Q: The target is an HK97 gp10 family phage protein from Actinomycetes, possibly just one domain of it: MARRGRVTVRVSGRDRLRRRLEDLPEDIGQALRKGVRESAEAVRDDTKRGVRVDTGNLRDNVGIEYEEDGLVATVGWHEDSEYYAVFHERGTRSIPAQPALGPALERERARYRARLTAEVRAVLR
The binder is a nanobody, and its starting sequence is: QVKLEESGGGSVQAGGSLRLSCAASGHTYSSYAMGWFRQVPGKEREGVARIRSSDGSTWYADSVRDRFTISQDNAKNTVYLQMNSLKLEDTAIYYCTLENLDVIGFYGDDYVWGQGTQVTVSS

A model of the two together, with the target as the first chain:
């Protein structure tokens, strides 16, 4: 659940129409969890490389939290004490935007389906 | 809870112009795109134009490039589609869409869709 000032993005391996985990074969579920983890790690690492202003250890504090038994991840700055991340990611009237998280997610968007498809194919062989 | 209100459709002669509007409400997405799809009865929906809220970057289908222009008013959460030099083949139901860009999903079906507005081009 997002709070004011928190800056995170979301990577999902679950079907919105199928909301119950017991509907997934076990090996497919594990493949999706692995894909989500690898994708979240790619977004986190790419975000760390893109951070231009390291006020309050923004670069070091980019984190991942997992939900839905690993089928969903959120990446970014999850702590209330890191509220200043929004000022740098989106800018203010007086602070120009220097986004790192948004561009990292966009780069992963181009690769995401191929990544998860590869994991699923590996268990279907 | 998320609502898209489309307007501006109607009938026009070939070569004419129409301007569609779509206002979004009830969302709190920090990064999003809005756009238009269209559908001719009996055919699949096709993308027409898309604009990203954060930087205003646009995309157009080849069939409408240089004739249609998408624009945004972020203060009103509204996008506009200016349709010039309309052709008979532009006749369709036009659907406004809202896409949450803070999420990537494997199954890929996270558009919010408007009810659609009819555009009819006659000779």
């Amino acid at each position: 659940m997002a709070r004011r000032g928190r800056v995170t993005v979301r990577v999902s391996g679950r079907d919105r129409l199928r909301r119950r985990l017991e509907d997934l074969p076990e090996d497919i579920g594990q493949a999706l969890r692995k894909g989500v983890r690898e994708s979240a790690e790619a977004v986190r690492d790419d975000t760390k490389r893109g951070v231009r202003v390291d006020t309050g250890n923004l670069r070091d504090n980019v984190g991942i939290e997992y939900e839905e038994d690993g089928l969903v991840a959120t990446v970014g700055w999850h702590e209330d004490s890191e509220y200043y991340a929004v000022f740098h990611e989106r800018g203010t009237r007086s602070i120009p935007a220097q986004p790192a998280l948004g561009p990292a997610l966009e780069r992963e968007r181009a690769r995401y389906r191929a990544r998860l498809t590869a994991e699923v194919r590996a268990v279907l062989r | 809870q998320v609502k898209l209100e489309e307007s501006g459709g109607g009938s026009v002669q070939a070569g004419g112009s129409l301007r569609l509007s779509c206002a979004a409400s009830g969302h709190t997405y920090s990064s999003y795109a809005m756009g238009w799809f269209r559908q001719v009865p009996g055919k699949e929906r096709e993308g027409v134009a898309r604009i990203r809220s954060s930087d205003g970057s646009t995309w157009y289908a080849d069939s409408v490039r240089d004739r249609f222009t998408i624009s945004q008013d972020n203060a009103k959460n509204t996008v506009y589609l200016q349709m010039n030099s309309l052709k008979l083949e532009d006749t369709a139901i036009y659907y406004c869409t809202l896409e949450n860009l803070d999420v990537i999903g494997f199954y890929g079906d996270d558009y919010v869709w408007g009810q659609g507005t009819q555009v009819t081009v006659s000779s």
Which part of the target matters here?

A: A patch built from a strand (Val9 to Ser12), the loop after it (Gly13 to Arg16) and helices that include Leu32, Leu105, Arg109, Tyr112, Arg113, Leu116 and Val120. It mixes greasy side chains with many arginines. Every mutation below falls in CDR3, the nanobody's long third loop, and residues are numbered sequentially along each chain. All structures and binding outcomes here are computed, not measured.

Q: Round one is Tyr107→Phe. What does Tyr107 touch in the starting design?

A: Nothing that can be named, because the starting design has no reliably modelled pose. The mutation is predicted to boost binding strongly, so Phe107 enters the template. It now lies against the target's Gly13, Arg14, Asp15 and Leu32. Losing the hydroxyl may suit the greasy contact with Leu32.

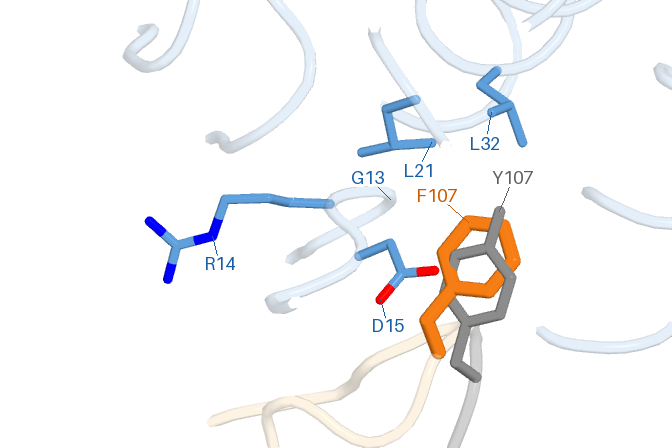
Tyr107→Phe on the binder, with the old side chain in gray, the new one in orange and target residues, including Gly13, Arg14, Asp15 and Leu32, in blue. Throughout, dashed lines are the polar contacts of just the one model drawn; only those that persist from model to model count as bonds in the text.

Q: Next door, Phe106 rests on the target's Leu32, Arg113 and Leu116, and its backbone hydrogen-bonds to Ser12 and Arg113. What does Phe106→Trp do?

A: It is expected to hurt binding badly, and the template stays as it was. Trp106 still covers Leu32, Arg113 and Leu116 and adds Val120, but both backbone hydrogen bonds go, and Phe107 loses Gly13, Arg14 and Leu32. The larger ring system probably fits only by disturbing its surroundings.

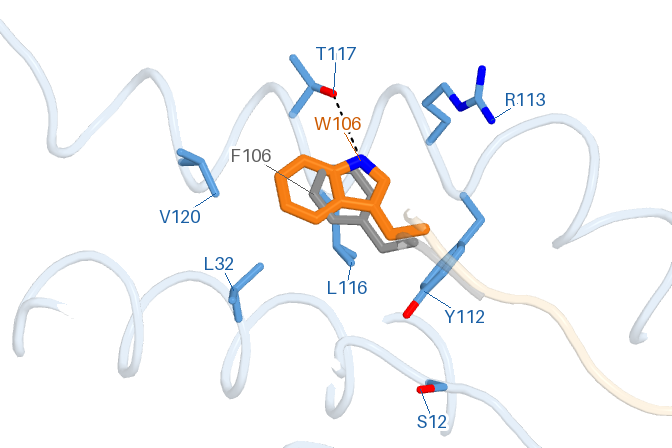
Phe106→Trp beside the target's Leu32, Arg113, Leu116 and Val120.

Q: Round three combines Leu101→Glu, Phe107→Tyr, Asp109→Glu and Asp110→Glu. Leu101 offers a backbone hydrogen bond to the target's Arg109. Asp109 hydrogen-bonds to Ser12 and forms salt bridges with Arg14 and Arg16, while Asp110 only grazes Arg109. And the result?

A: Binding is predicted to strengthen plainly, and all four mutations join the template. Glu101 keeps the backbone bond, and Tyr107 keeps Gly13, Arg14 and Asp15 but not Leu32. Glu109 still bonds to Ser12 and now reaches Arg14's backbone, without the salt bridges. Phe106 loses Arg113. These contacts don't explain the gain; the extra negative charge at 101, near Arg109, may contribute.

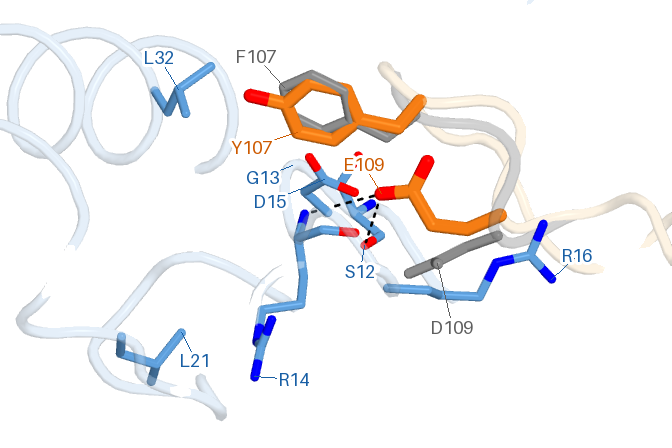
Asp109→Glu and Phe107→Tyr near the target's Ser12, Gly13, Arg14, Asp15 and Arg16.

Q: Now Glu101→Asp, Asp102→Trp, Phe106→Arg and Tyr107→Asn go in together. Asp102 pairs backbone to backbone with the target's Arg10, and Phe106 now sits on Leu32, Leu116, Thr117 and Val120.

A: Together they are predicted to weaken binding severely, and the template stands. No dependable pose remains, so there are no new contacts to describe. Arg106 would put a charge against a mostly greasy patch, a likely problem, though the four mutations can't be separated.

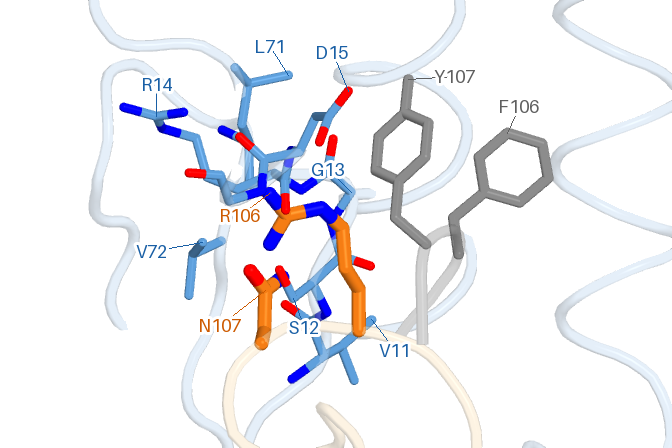
Phe106→Arg and Tyr107→Asn, laid onto the template's pose, near the target's Ser12, Gly13, Arg14 and Asp15.

Q: What about Glu99→Asp, Gly105→Asp, Gly108→Phe and Tyr111→Val? Glu99 lightly meets Arg109, Gly105 lightly meets Ser12 and Tyr112, and Gly108 and Tyr111 each give Arg16 a backbone hydrogen bond.

A: This set is expected to hurt, plainly rather than drastically, so none of it is kept. Phe108 leans on the target's Arg113, and Asp105 has only light contacts. Asp99 and Val111 hold nothing steadily. The binder's Arg50 gains a salt bridge with Glu106 but crowds Arg109, a like charge, and Glu109 loses its contacts with Ser12 and its bond to Arg14. That lost polar anchoring may be part of the cost.

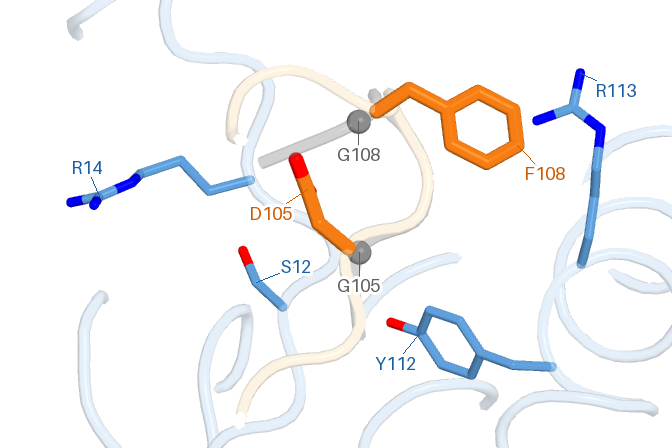
Gly105→Asp and Gly108→Phe near the target's Ser12, Arg14, Tyr112 and Arg113.

Q: Round six is Asp102→Asn, Ile104→Val, Tyr107→His and Glu109→Val. Ile104 looks central: it nestles among Val11, Leu105, Glu108, Arg109 and Tyr112, with backbone bonds to Arg10 and Ser12.

A: The prediction is a severe loss of binding, with no trustworthy pose, and the template is unchanged. Val109 cannot make the side-chain hydrogen bonds that Glu109 makes to Ser12 and Arg14's backbone, which may matter, but the blame can't be assigned.

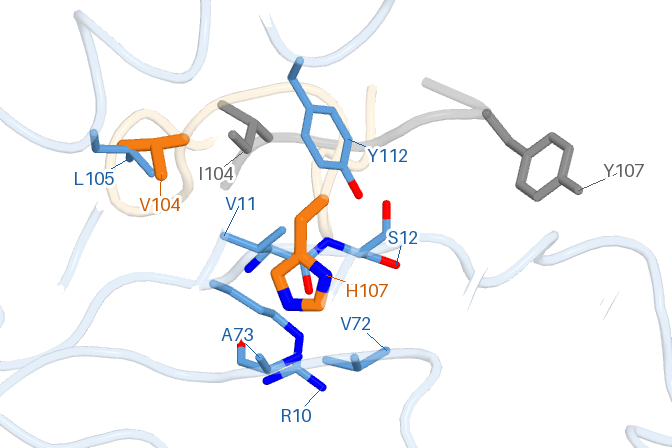
Ile104→Val and Tyr107→His, laid onto the template's pose, near the target's Arg10, Val11, Ser12, Leu105 and Tyr112.

Q: And Ile104→Leu, Gly105→Gln, Tyr107→His and Tyr111→Asp, which touch the same contacts of Ile104, Gly105, Tyr107 and Tyr111?

A: Binding is again predicted to diminish sharply. The pose can't be trusted, and the template holds. Gln105 adds bulk where glycine had none, one possible cause among four.

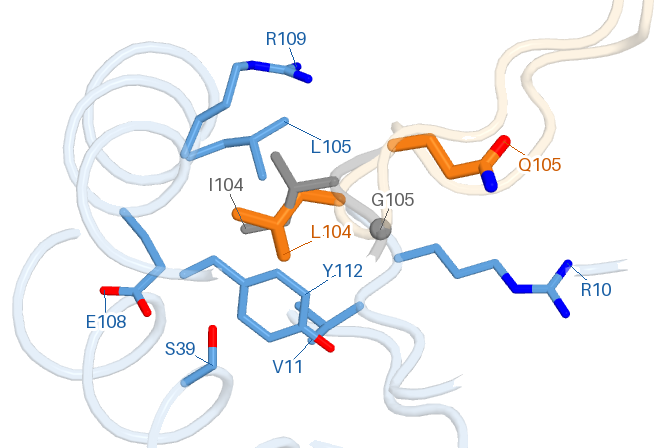
Ile104→Leu and Gly105→Gln near the target's Val11, Leu105, Glu108, Arg109 and Tyr112.

Q: Round eight is Asp102→Phe, Val103→Thr, Tyr107→Phe and Gly108→Asp. Val103 sits against Arg10 and gives Arg109 a backbone hydrogen bond.

A: It is expected to hurt a great deal, and nothing carries forward. Yet new contacts do appear: Phe102 meets the target's Val9, Phe107 regains Leu32, and Asp108 forms a salt bridge with Arg113. Thr103 keeps the contacts of Val103. The whole pose shifts, however, and Glu109 again loses Ser12 and Arg14. Local gains evidently don't make up for the change, whatever its main cause.

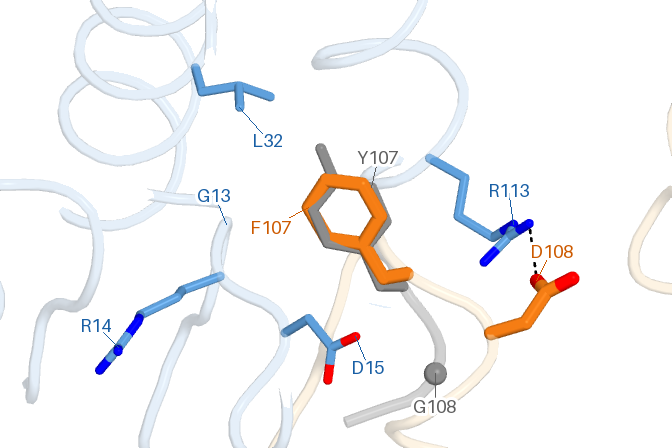
Tyr107→Phe and Gly108→Asp near the target's Gly13, Arg14, Asp15, Leu32 and Arg113.

Q: Gly108→Glu comes alone. Gly108 still has its backbone bond to Arg16.

A: This single mutation is predicted to weaken binding drastically, and the template keeps Gly108. No clear pose survives. With arginines nearby, negative charge alone seems an unlikely culprit; the added bulk is a better guess.

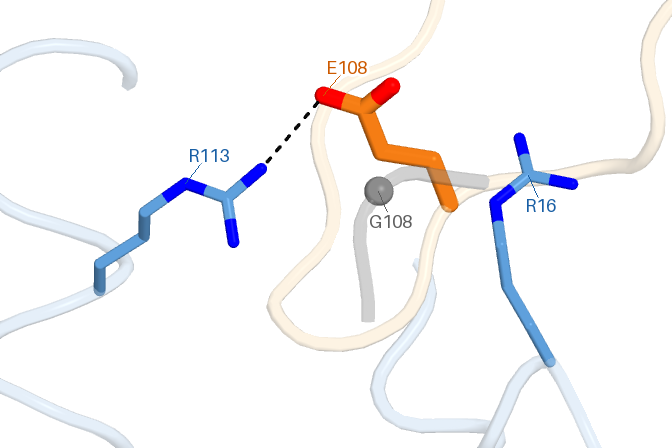
Gly108→Glu near the target's Arg16 and Arg113.

Q: Asp102→Tyr is also tested alone. Does the backbone pairing with Arg10 survive?

A: It does, yet binding is predicted to diminish greatly, and Asp102 stays in the template. Gly108 loses its backbone bond to Arg16. Removing a negative charge from an arginine-rich area may be part of the reason.

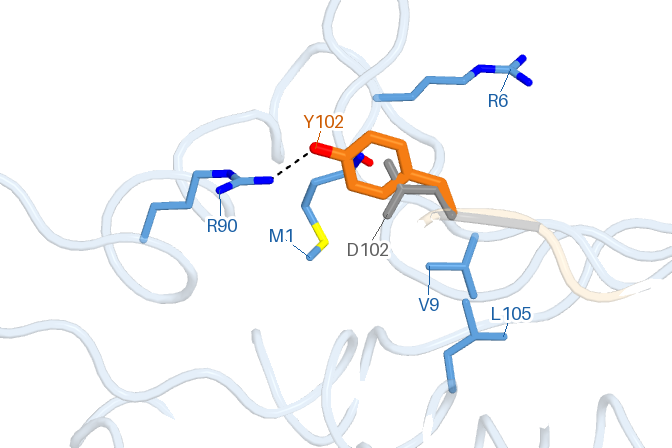
Asp102→Tyr near the target's Arg6, Val9, Arg90 and Leu105.

Q: Then Glu99→Trp, alone. Glu99 has only that light contact with Arg109.

A: Even so, the mutation is expected to hurt badly and is dropped. Trp99 finds no steady partner. It trades a negative charge near Arg109 for a large, mostly greasy side chain, which may explain some of the loss.

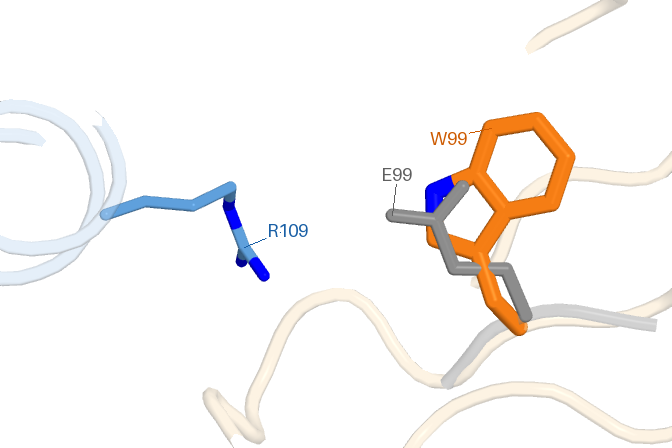
Glu99→Trp near the target's Arg109.

Q: Round twelve is Phe106→Val, Tyr107→Phe, Glu109→Asp and Glu110→Asp. The last three bring back residues seen in an earlier template.

A: The set is predicted to weaken binding severely, with no dependable pose, so the template remains. Because those three were tolerated before, Val106 draws suspicion: it is smaller than Phe and has no aromatic ring. That is not proof, since position 101 also differs from the earlier template.

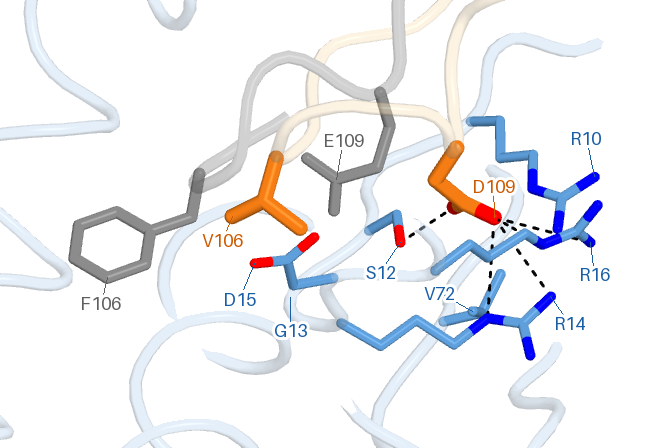
Phe106→Val and Glu109→Asp near the target's Ser12, Gly13, Arg14, Asp15 and Arg16.

Q: Phe106→Asp isolates that position. Phe106 still covers Leu32, Leu116, Thr117 and Val120.

A: On its own, it is predicted to diminish binding drastically. The pose is lost and Phe106 is retained. A small charged side chain is a poor match for a mostly greasy patch.

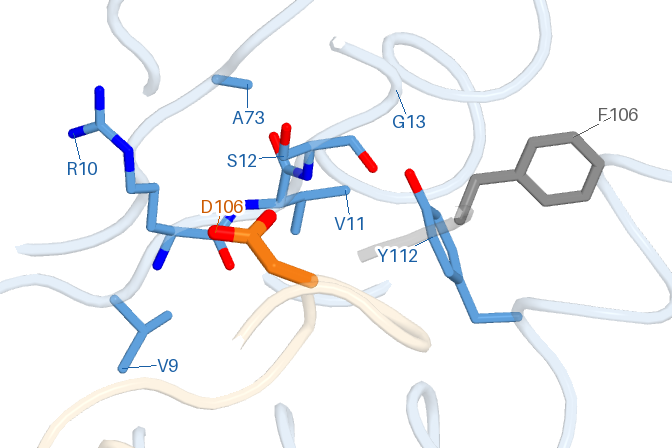
Phe106→Asp, laid onto the template's pose, near the target's Val11, Ser12, Gly13 and Tyr112.

Q: What of Ile104→Trp, Tyr107→Asn, Gly108→Asp and Glu109→Ile, which hit four contact positions at once?

A: Binding is expected to suffer heavily, no pose is reliable, and the template is untouched. Trp104 may be too large for the space Ile104 fills, but Ile109 also gives up polar bonding, so the cause stays open.

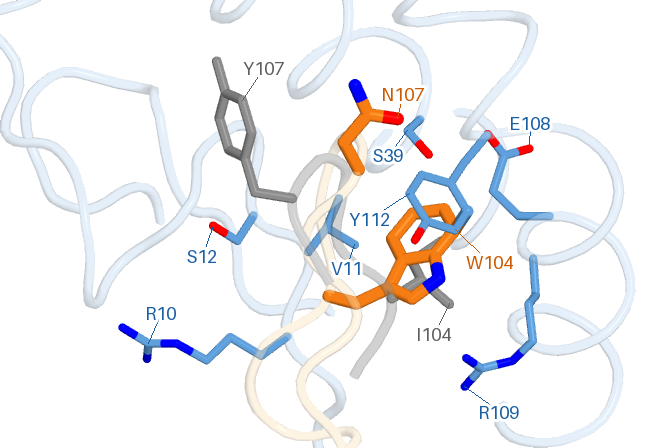
Ile104→Trp and Tyr107→Asn near the target's Val11, Ser12, Glu108, Arg109 and Tyr112.

Q: Round fifteen is Glu101→Arg, Asp102→Tyr, Gly105→Ile and Glu109→Asp.

A: It is predicted to weaken binding severely, again without a usable pose, and is not adopted. Asp102→Tyr was already harmful alone. Arg101 also places positive charge near the target's Arg109, which probably doesn't help.

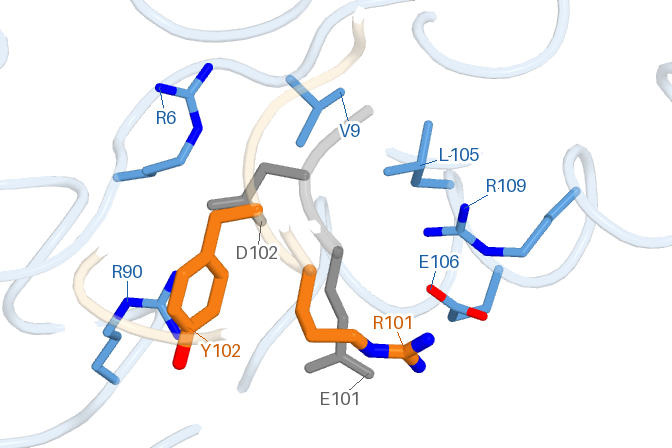
Asp102→Tyr and Glu101→Arg, laid onto the template's pose, near the target's Val9, Arg90, Leu105 and Arg109.

Q: That was the last round. Which design comes out on top?

A: The template from round three: QVKLEESGGGSVQAGGSLRLSCAASGHTYSSYAMGWFRQVPGKEREGVARIRSSDGSTWYADSVRDRFTISQDNAKNTVYLQMNSLKLEDTAIYYCTLENEDVIGFYGEEYVWGQGTQVTVSS
It differs from the start by Leu101→Glu, Asp109→Glu and Asp110→Glu, since position 107 went to Phe and back to Tyr. It is predicted to bind far better than the start, with moderate confidence in the interface.

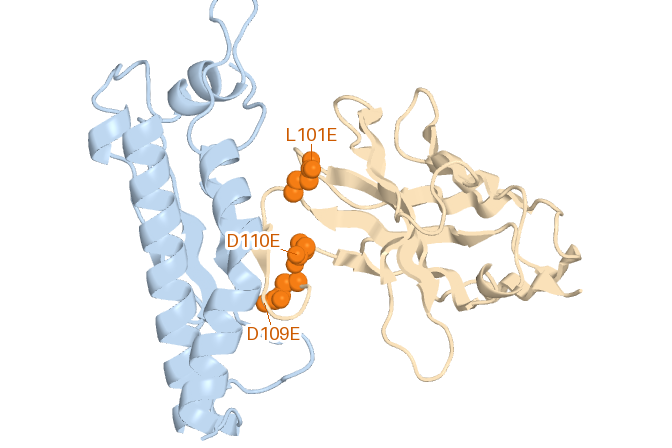
The whole final complex, with the target in pale blue, the binder in pale orange and the side chains changed from the start as orange spheres.

Q: So what does this target want from a binder?

A: The predictions favor a CDR3 whose backbone bonds along Arg10 to Ser12 and reaches Arg16 and Arg109, with a few side chains filling in. The clearest need is Phe at 106, against Leu32, Leu116 and Val120: Trp and Asp each fail alone, and Arg and Val fail in groups. Position 108 favors Gly; Glu fails alone, and Phe and Asp do no better in company. Acidic residues look best at 99 and 102, where Trp and Tyr, respectively, are harmful alone.

Other lessons are softer. Ile104 fills a central spot, but its replacements were only tried in groups. At 107 an aromatic seems suitable, with Phe or Tyr unsettled. At 109 an acidic side chain can bond to Ser12, though Glu's edge over Asp is unproven, as is the value of Glu at 101 and 110. Best avoided are charge on the greasy patch, bulk at 108, and the loss of negative charge near the arginines.